# Substitutions in a minibinder against the protease Prp

The target was the ribosomal processing cysteine protease Prp from Bacillales.

Target sequence: MINVRITRVSAQGAIVGFAVKGHAEYARKGWDIVCAGVSTVTFGTVNSIEELTGVVLDTSIDDGFLSGTLVPVEDPEVSAKIQLLLESMVVMLGNIAESYGKYIKIQQVII

Starting binder sequence: SEEEARRLIRQIIGGLAALAAQPPRSPAEMERRLDEIERLIDELERAGGRPQTVRIARSIVRDLRAENRRRQ

The two are predicted to dock like this:
Amino acid sequence: MINVRITRVSAQGAIVGFAVKGHAEYARKGWDIVCAGVSTVTFGTVNSIEELTGVVLDTSIDDGFLSGTLVPVEDPEVSAKIQLLLESMVVMLGNIAESYGKYIKIQQVII
Amino acid sequence: SEEEARRLIRQIIGGLAALAAQPPRSPAEMERRLDEIERLIDELERAGGRPQTVRIARSIVRDLRAENRRRQ
């Protein structure tokens, strides 16, 4: 199971981090496709933030999947662009989870 | 160059997207597709791509390859 954790300041508030982790449980047919899709969305989002805003997220690899945290950004317009891109990532991961719900679970975490 | 590094990153992301859109028909085809992406990652490193970016890309390929081999 791929576990996606989205960390927010409040239930509908700003995203401050995401973590994508997998367990050693064997996937059925399509696991490699789901992993490729999740990797494309997460890596593509981090790259898009860098290309479009110049901001580099603080990223790490855990269990072969990408995790990232957002450091504070002073410019409110840049911050808003980053949030839109992160919300887009959440939507895309949600679309994958709707189609492949036996492979991927998404949860929200409030700090 | 920075311009060359950006182009290679887009190609790597495109390769990953292609795996999802046009799934490999066999474990051997998956290995070949991953080898192609890894060649792009090697070029990114030589072109001066950021070490963090290279590590992320290599980790993704490594995990896809390991999963592909578990299914054999």

All structures and outcomes here were computed, and no judgment of binding was checked by experiment.

1. By the model's reckoning, the D63T mutant was a far stronger binder than the starting design. The binder's aspartate had packed against target G64 and hydrogen-bonded to its backbone. Threonine kept both contacts and added a hydrogen bond to the backbone of the target's own D63. Binder S59 also gained a bond to the G64 backbone, and binder I13 met target G44. A neutral hydroxyl plausibly suited this acidic loop better than a second negative charge. The mutant became the incumbent, the best design so far and the basis for further substitutions.

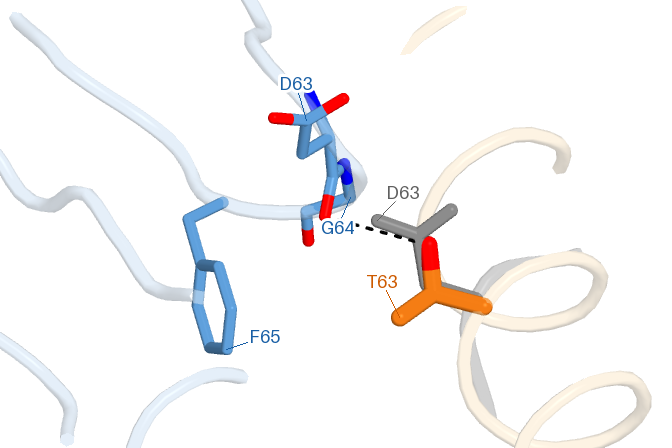
Binder substitution D63T beside target D63, G64 and F65, with the old side chain gray, the new one orange and target residues blue. Here and below, any dashes link polar atoms that lie close in one sampled model; the text counts only contacts that most of the models share.

2. With R10Y present, the binder's predicted hold on the target loosened sharply. Arginine on the first helix had formed a salt bridge with target E51, whereas the uncharged tyrosine only grazed target N47 and E51. Binder R6 took up a bridge to E51, but binder Q52 and S59 lost their hydrogen bonds to the target backbone. The replacement bridge apparently did not make up for these losses, and R10 was retained.

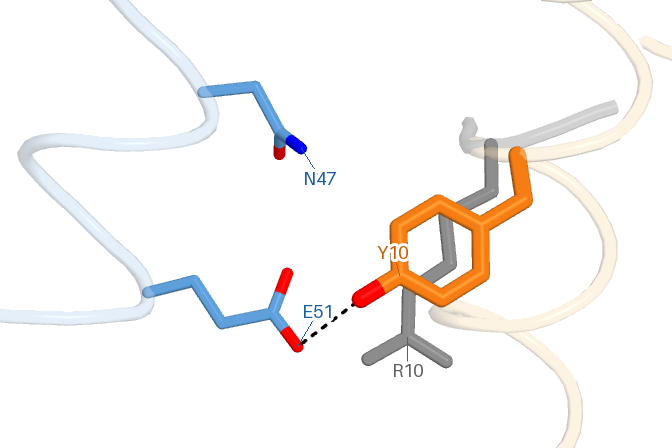
Binder substitution R10Y with target N47 and E51.

3. A20I was predicted to impair binding. Alanine had rested against target A36, and isoleucine reached both A36 and G37. Although binder R70 gained contact with target Y26, binder I13 left target G44 and the backbone hydrogen bond between binder A17 and target T40 disappeared. The branched side chain may have propped apart two helices that needed to lie close. The incumbent stood.

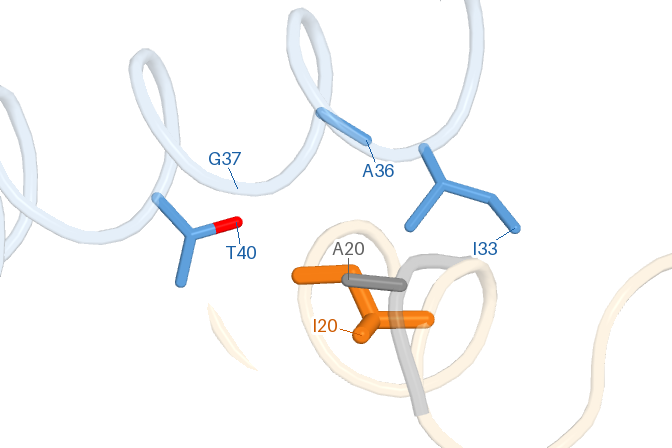
Binder substitution A20I with target I33, A36, G37 and T40.

4. The mutant combining L19D, M30Q and R50E was computed to bind far more weakly than the incumbent. Binder L19 had brushed target A36, M30 had packed on target D32, and R50 had formed a salt bridge with target E50. The mutant could not be placed on the target with confidence, so its contacts were unknown. Reversing the charge opposite E50 could have caused repulsion, but the three effects were inseparable. None was kept.

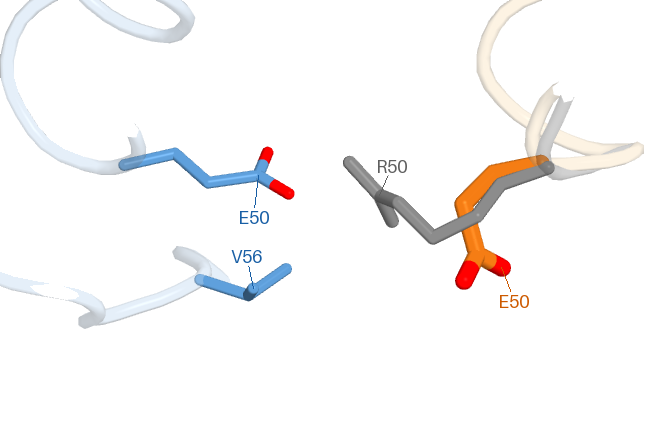
Binder substitution R50E with target E50 and V56, the mutant laid onto the earlier design's pose.

5. Given I9Y and L19M together, the modelled grip on the target slackened greatly. Both lay on the binder's first helix, where I9 had packed on target N47 and L19 had made only glancing contact with target A36. Again no reliable bound arrangement emerged. The tyrosine ring may have been too bulky for its site, though a contribution from methionine could not be excluded. Both were discarded.

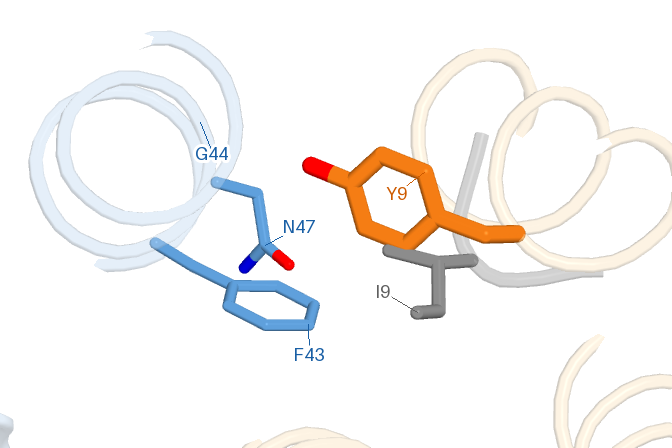
Binder substitution I9Y with target F43, G44 and N47.

6. R10K, M30N and I60L together were predicted to impair binding severely. Lysine scarcely reached target E51, arginine's salt-bridge partner, and asparagine had no steady contact where methionine had packed on target D32. Leucine, like isoleucine, lay against target S39 and F43. The contacts gained in the first mutant by binder I13, S59 and T63 also vanished. Shortening the side chains at 10 and 30 may have mattered, but no single cause was isolated. The incumbent remained.

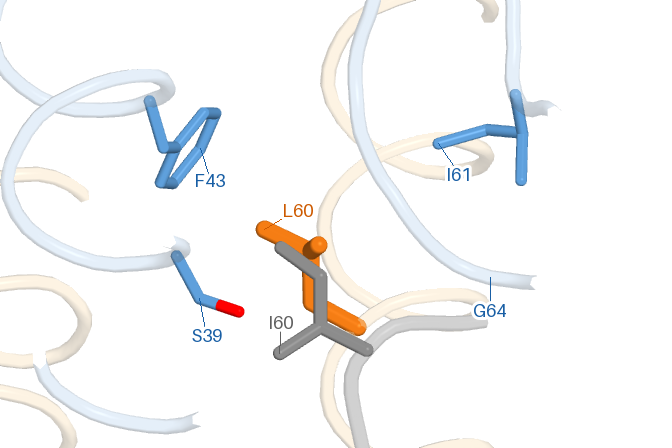
Binder substitution I60L with target S39, F43, I61 and G64.

7. In the model, the I9T mutant was about as good a binder as the incumbent. Isoleucine had packed on target N47, while the smaller threonine made only light contact with target F43 and N47. Binder S59 and T63 lost their hydrogen bonds to the backbone of target G64 without evident cost. Position 9 thus seemed not to require a large hydrophobic group. With no clear gain, the incumbent stayed.

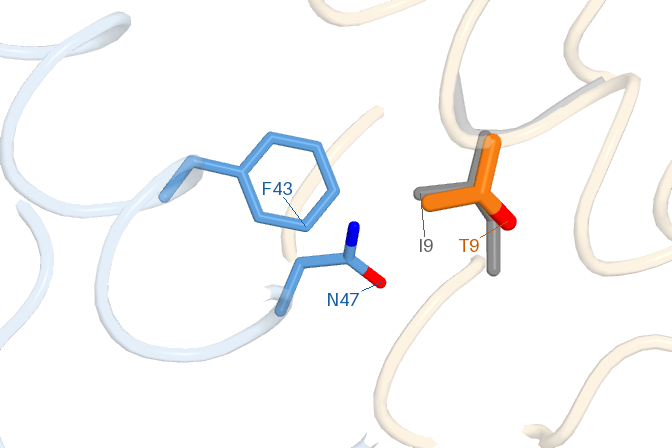
Binder substitution I9T with target F43 and N47.

8. When Q52N, A57W and T63G were present, the predicted hold loosened drastically. All three lay on the binder's third helix. Q52 had hydrogen-bonded to the backbone of target T59, A57 had packed on target F43, and T63 had bonded to the backbone of target D63 and G64. The mutant yielded no trustworthy pose. Asparagine has less reach, tryptophan could crowd F43, and glycine lacks the hydroxyl and destabilizes helices, so any of them might have contributed. All were dropped.

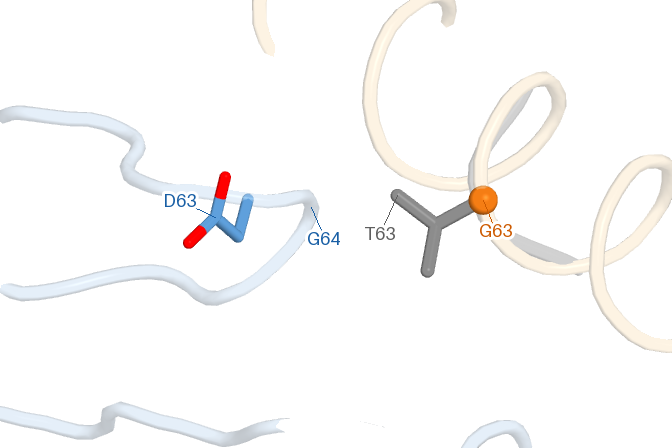
Binder substitution T63G with target D63 and G64, the mutant laid onto the earlier design's pose.

9. L19A, E67D and R71L together were expected to weaken binding. Position 19 exchanged its slight contact with target A36 for a backbone hydrogen bond to target W31. Binder E67 had packed on W31, whereas D67 bonded to target H23 and sat close to the like charge of target D32. Leucine at 71 touched target A27 and G30 but lacked arginine's salt bridge to D32 and its bond to the target R28 backbone. Binder M30 also left D32. A poorer charge balance around that aspartate was a reasonable explanation, and the incumbent was kept.

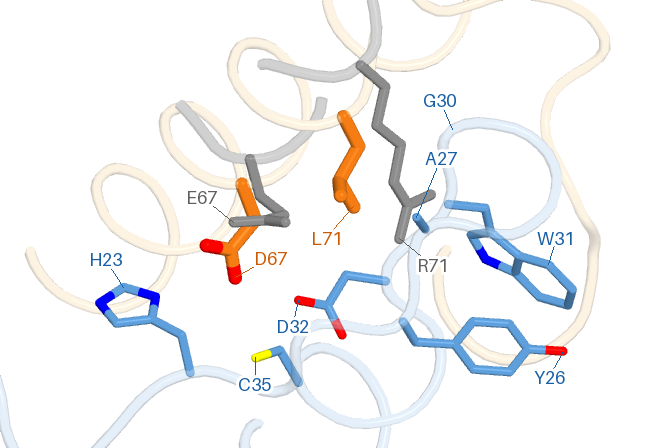
Binder substitutions R71L and E67D with target H23, Y26, A27, G30, W31, D32 and C35.

10. By the model's estimate, the mutant carrying R10K and M30F was a much weaker binder than the incumbent. This time lysine preserved the salt bridge to target E51, and phenylalanine packed on target D32 as methionine had. The contacts therefore did not explain the result, nor could it be assigned to either substitution alone. Neither was carried forward.

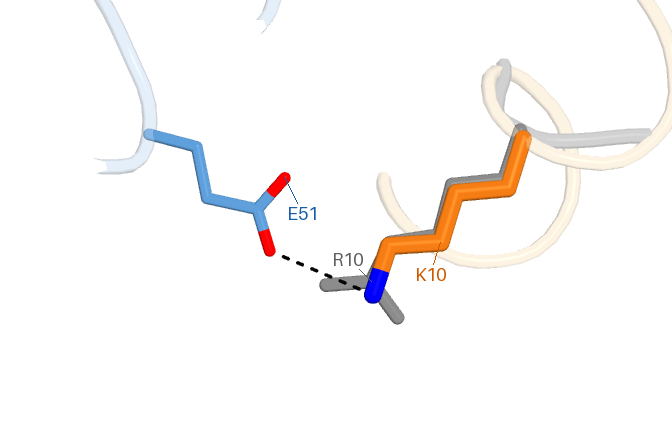
Binder substitution R10K with target E51.

11. With T53K and E67Q in place, the predicted hold tightened. Lysine kept threonine's packing on target F43 and added a hydrogen bond to target N47 and a salt bridge to target E50. Glutamine kept glutamate's contact with target W31 and also packed on target Y26, as did binder R70. Binder Q52 lost its bond to the target T59 backbone, and binder L64 no longer packed on target C35. Both substitutions made the binder less negative, which plausibly suited this acidic surface, although their shares were unknown. This mutant became the incumbent.

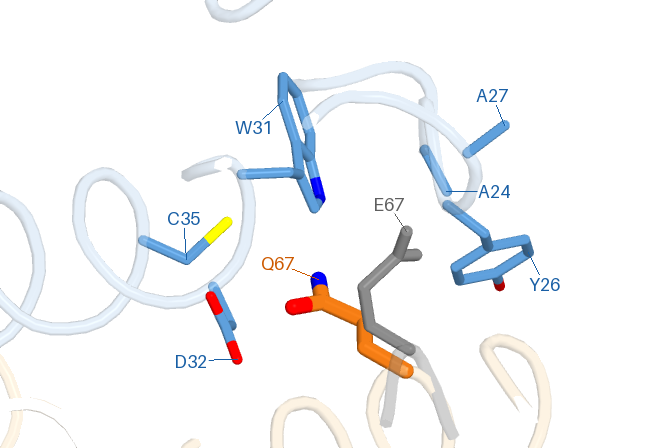
Binder substitution E67Q with target A24, Y26, A27, W31, D32 and C35.

12. I9T, G49A and L64M together were predicted to improve binding. Threonine packed on target N47 as isoleucine had, and loop position 49 made no steady target contact before or after. Leucine at 64 had only skimmed target D32, C35 and A36, whereas the flexible methionine settled against A36. Binder Q52 regained its bond to the target T59 backbone and Q67 bonded to target W31, while binder K53 and R71 each lost a hydrogen bond. Since I9T alone had been neutral earlier, better packing at 64 or a stiffer loop may have helped, but neither was tested separately. All three entered the new incumbent.

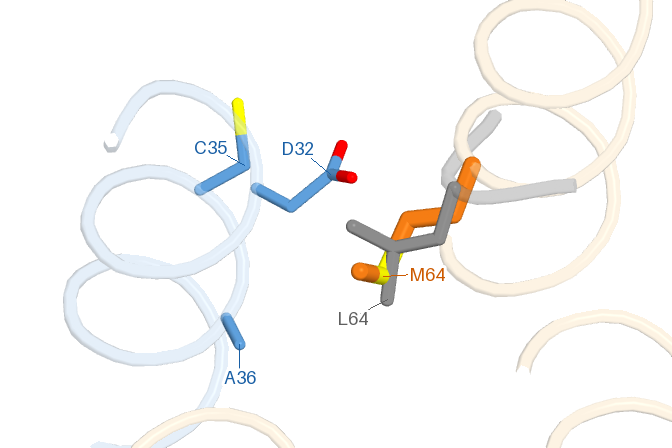
Binder substitution L64M with target D32, C35 and A36.

13. The M30Y mutant was modelled as a weaker binder than the incumbent. Tyrosine, on the binder's second helix, packed on target D32 just as methionine had, and no other contact changed. The contacts left the decline unexplained, and M30 was retained.

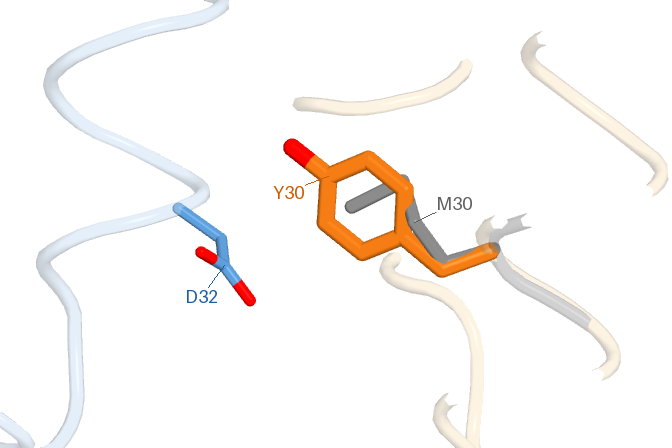
Binder substitution M30Y with target D32.

14. Once T9I, Q52N and I56L were introduced, the computed hold weakened greatly. The restored isoleucine still packed on target N47. Asparagine kept a hydrogen bond to target T59 but lost the one glutamine had made to its backbone. Leucine met the same target residues as I56, namely F43, I61 and L66, while binder I13 lost contact with target G44 and binder T63 with target D63. Shorter reach at 52 or different branching at 56 may have disturbed the fit, but the effects were confounded. The incumbent stood.

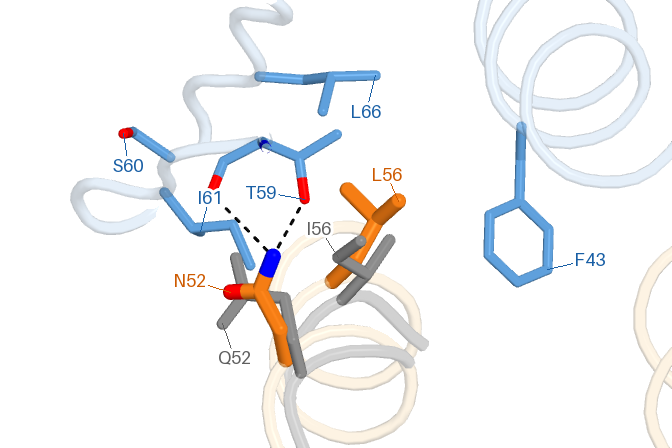
Binder substitutions I56L and Q52N with target F43, T59, S60, I61 and L66.

15. I13Y and R70Y together were predicted to do severe harm to binding. Tyrosine at 13 touched target F43, G44 and N47, as isoleucine had. Arginine at 70 had packed on and hydrogen-bonded to target Y26, but its replacement found no stable partner. Binder A57 also left F43, and binder S59 lost its bond to the target G64 backbone. Crowding at 13, the lost Y26 contacts, or both could have been responsible. Neither substitution was adopted.

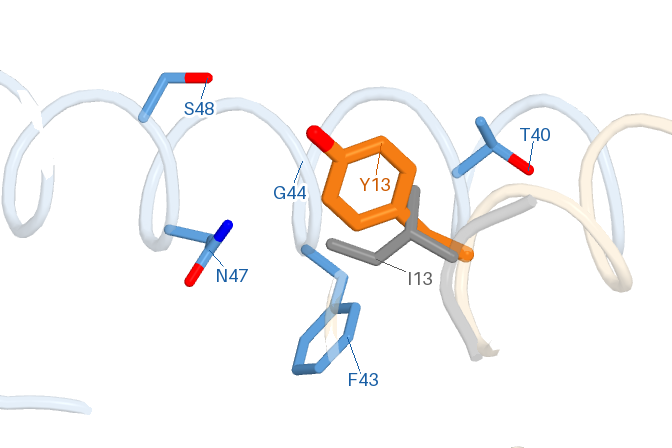
Binder substitution I13Y with target T40, F43, G44, N47 and S48.

16. By the model's reckoning, the M30K mutant bound more weakly than the incumbent. Lysine kept methionine's packing on target D32 and added a salt bridge to it, and binder I56 gained contact with target T59. However, binder Q52 lost a hydrogen bond to T59, S59 lost its bond to the target G64 backbone, and T63 stopped packing on target D63. As with tyrosine, touching D32 was not enough, which suggested that methionine's shape or its role within the binder mattered. M30 stayed.

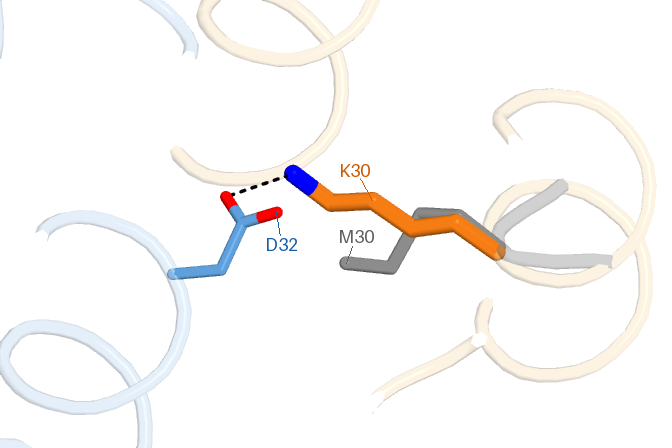
Binder substitution M30K with target D32.

The best design overall was the twelfth mutant, which carried I9T, G49A, T53K, D63T, L64M and E67Q. It had a confidently modelled interface and was predicted to bind far better than the starting design.

Final binder sequence: SEEEARRLTRQIIGGLAALAAQPPRSPAEMERRLDEIERLIDELERAGARPQKVRIARSIVRTMRAQNRRRQ

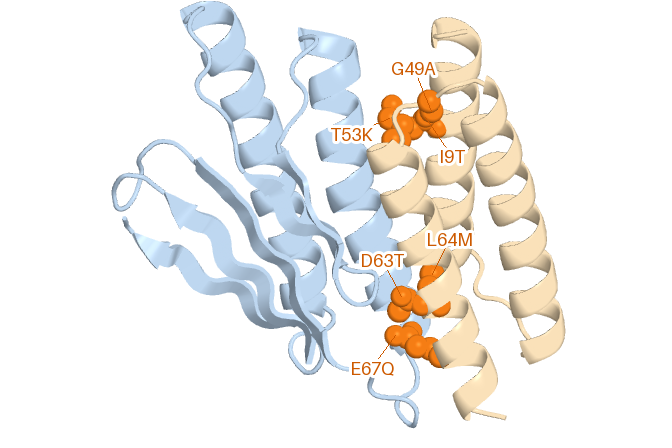
The final complex, with the target pale blue, the binder pale orange and the side chains that differ from the start shown as orange spheres.

The predictions favored a close-fitting aliphatic core, with binder I13, I56, A57 and I60 around target F43, and binder A20 and M64 against target A36. Alanine at 20 fared better than isoleucine and let the A17 backbone bond to target T40. Position 9 accepted either threonine or isoleucine. Every mutant that introduced an aromatic ring fared worse, though most carried other substitutions too.

Around this core, the predictions favored long, positively charged side chains facing the target's acids: binder R10 at E51, R50 and K53 at E50, and R71 at D32. Binder R70 engaged target Y26. Neutral hydrogen-bonding groups were favored elsewhere, with binder Q52 at target T59, Q67 at target W31, and S59 and T63 at the target's D63–G64 loop. Threonine in place of aspartate at 63 was the one gain traced to a single substitution.

The predictions argued against placing acids beside the target's acids, adding bulk where the helices met, and replacing binder R10 or M30. Methionine at 30 was preferred even to a lysine that formed a salt bridge, so a new contact had to be judged by the fit of the whole interface.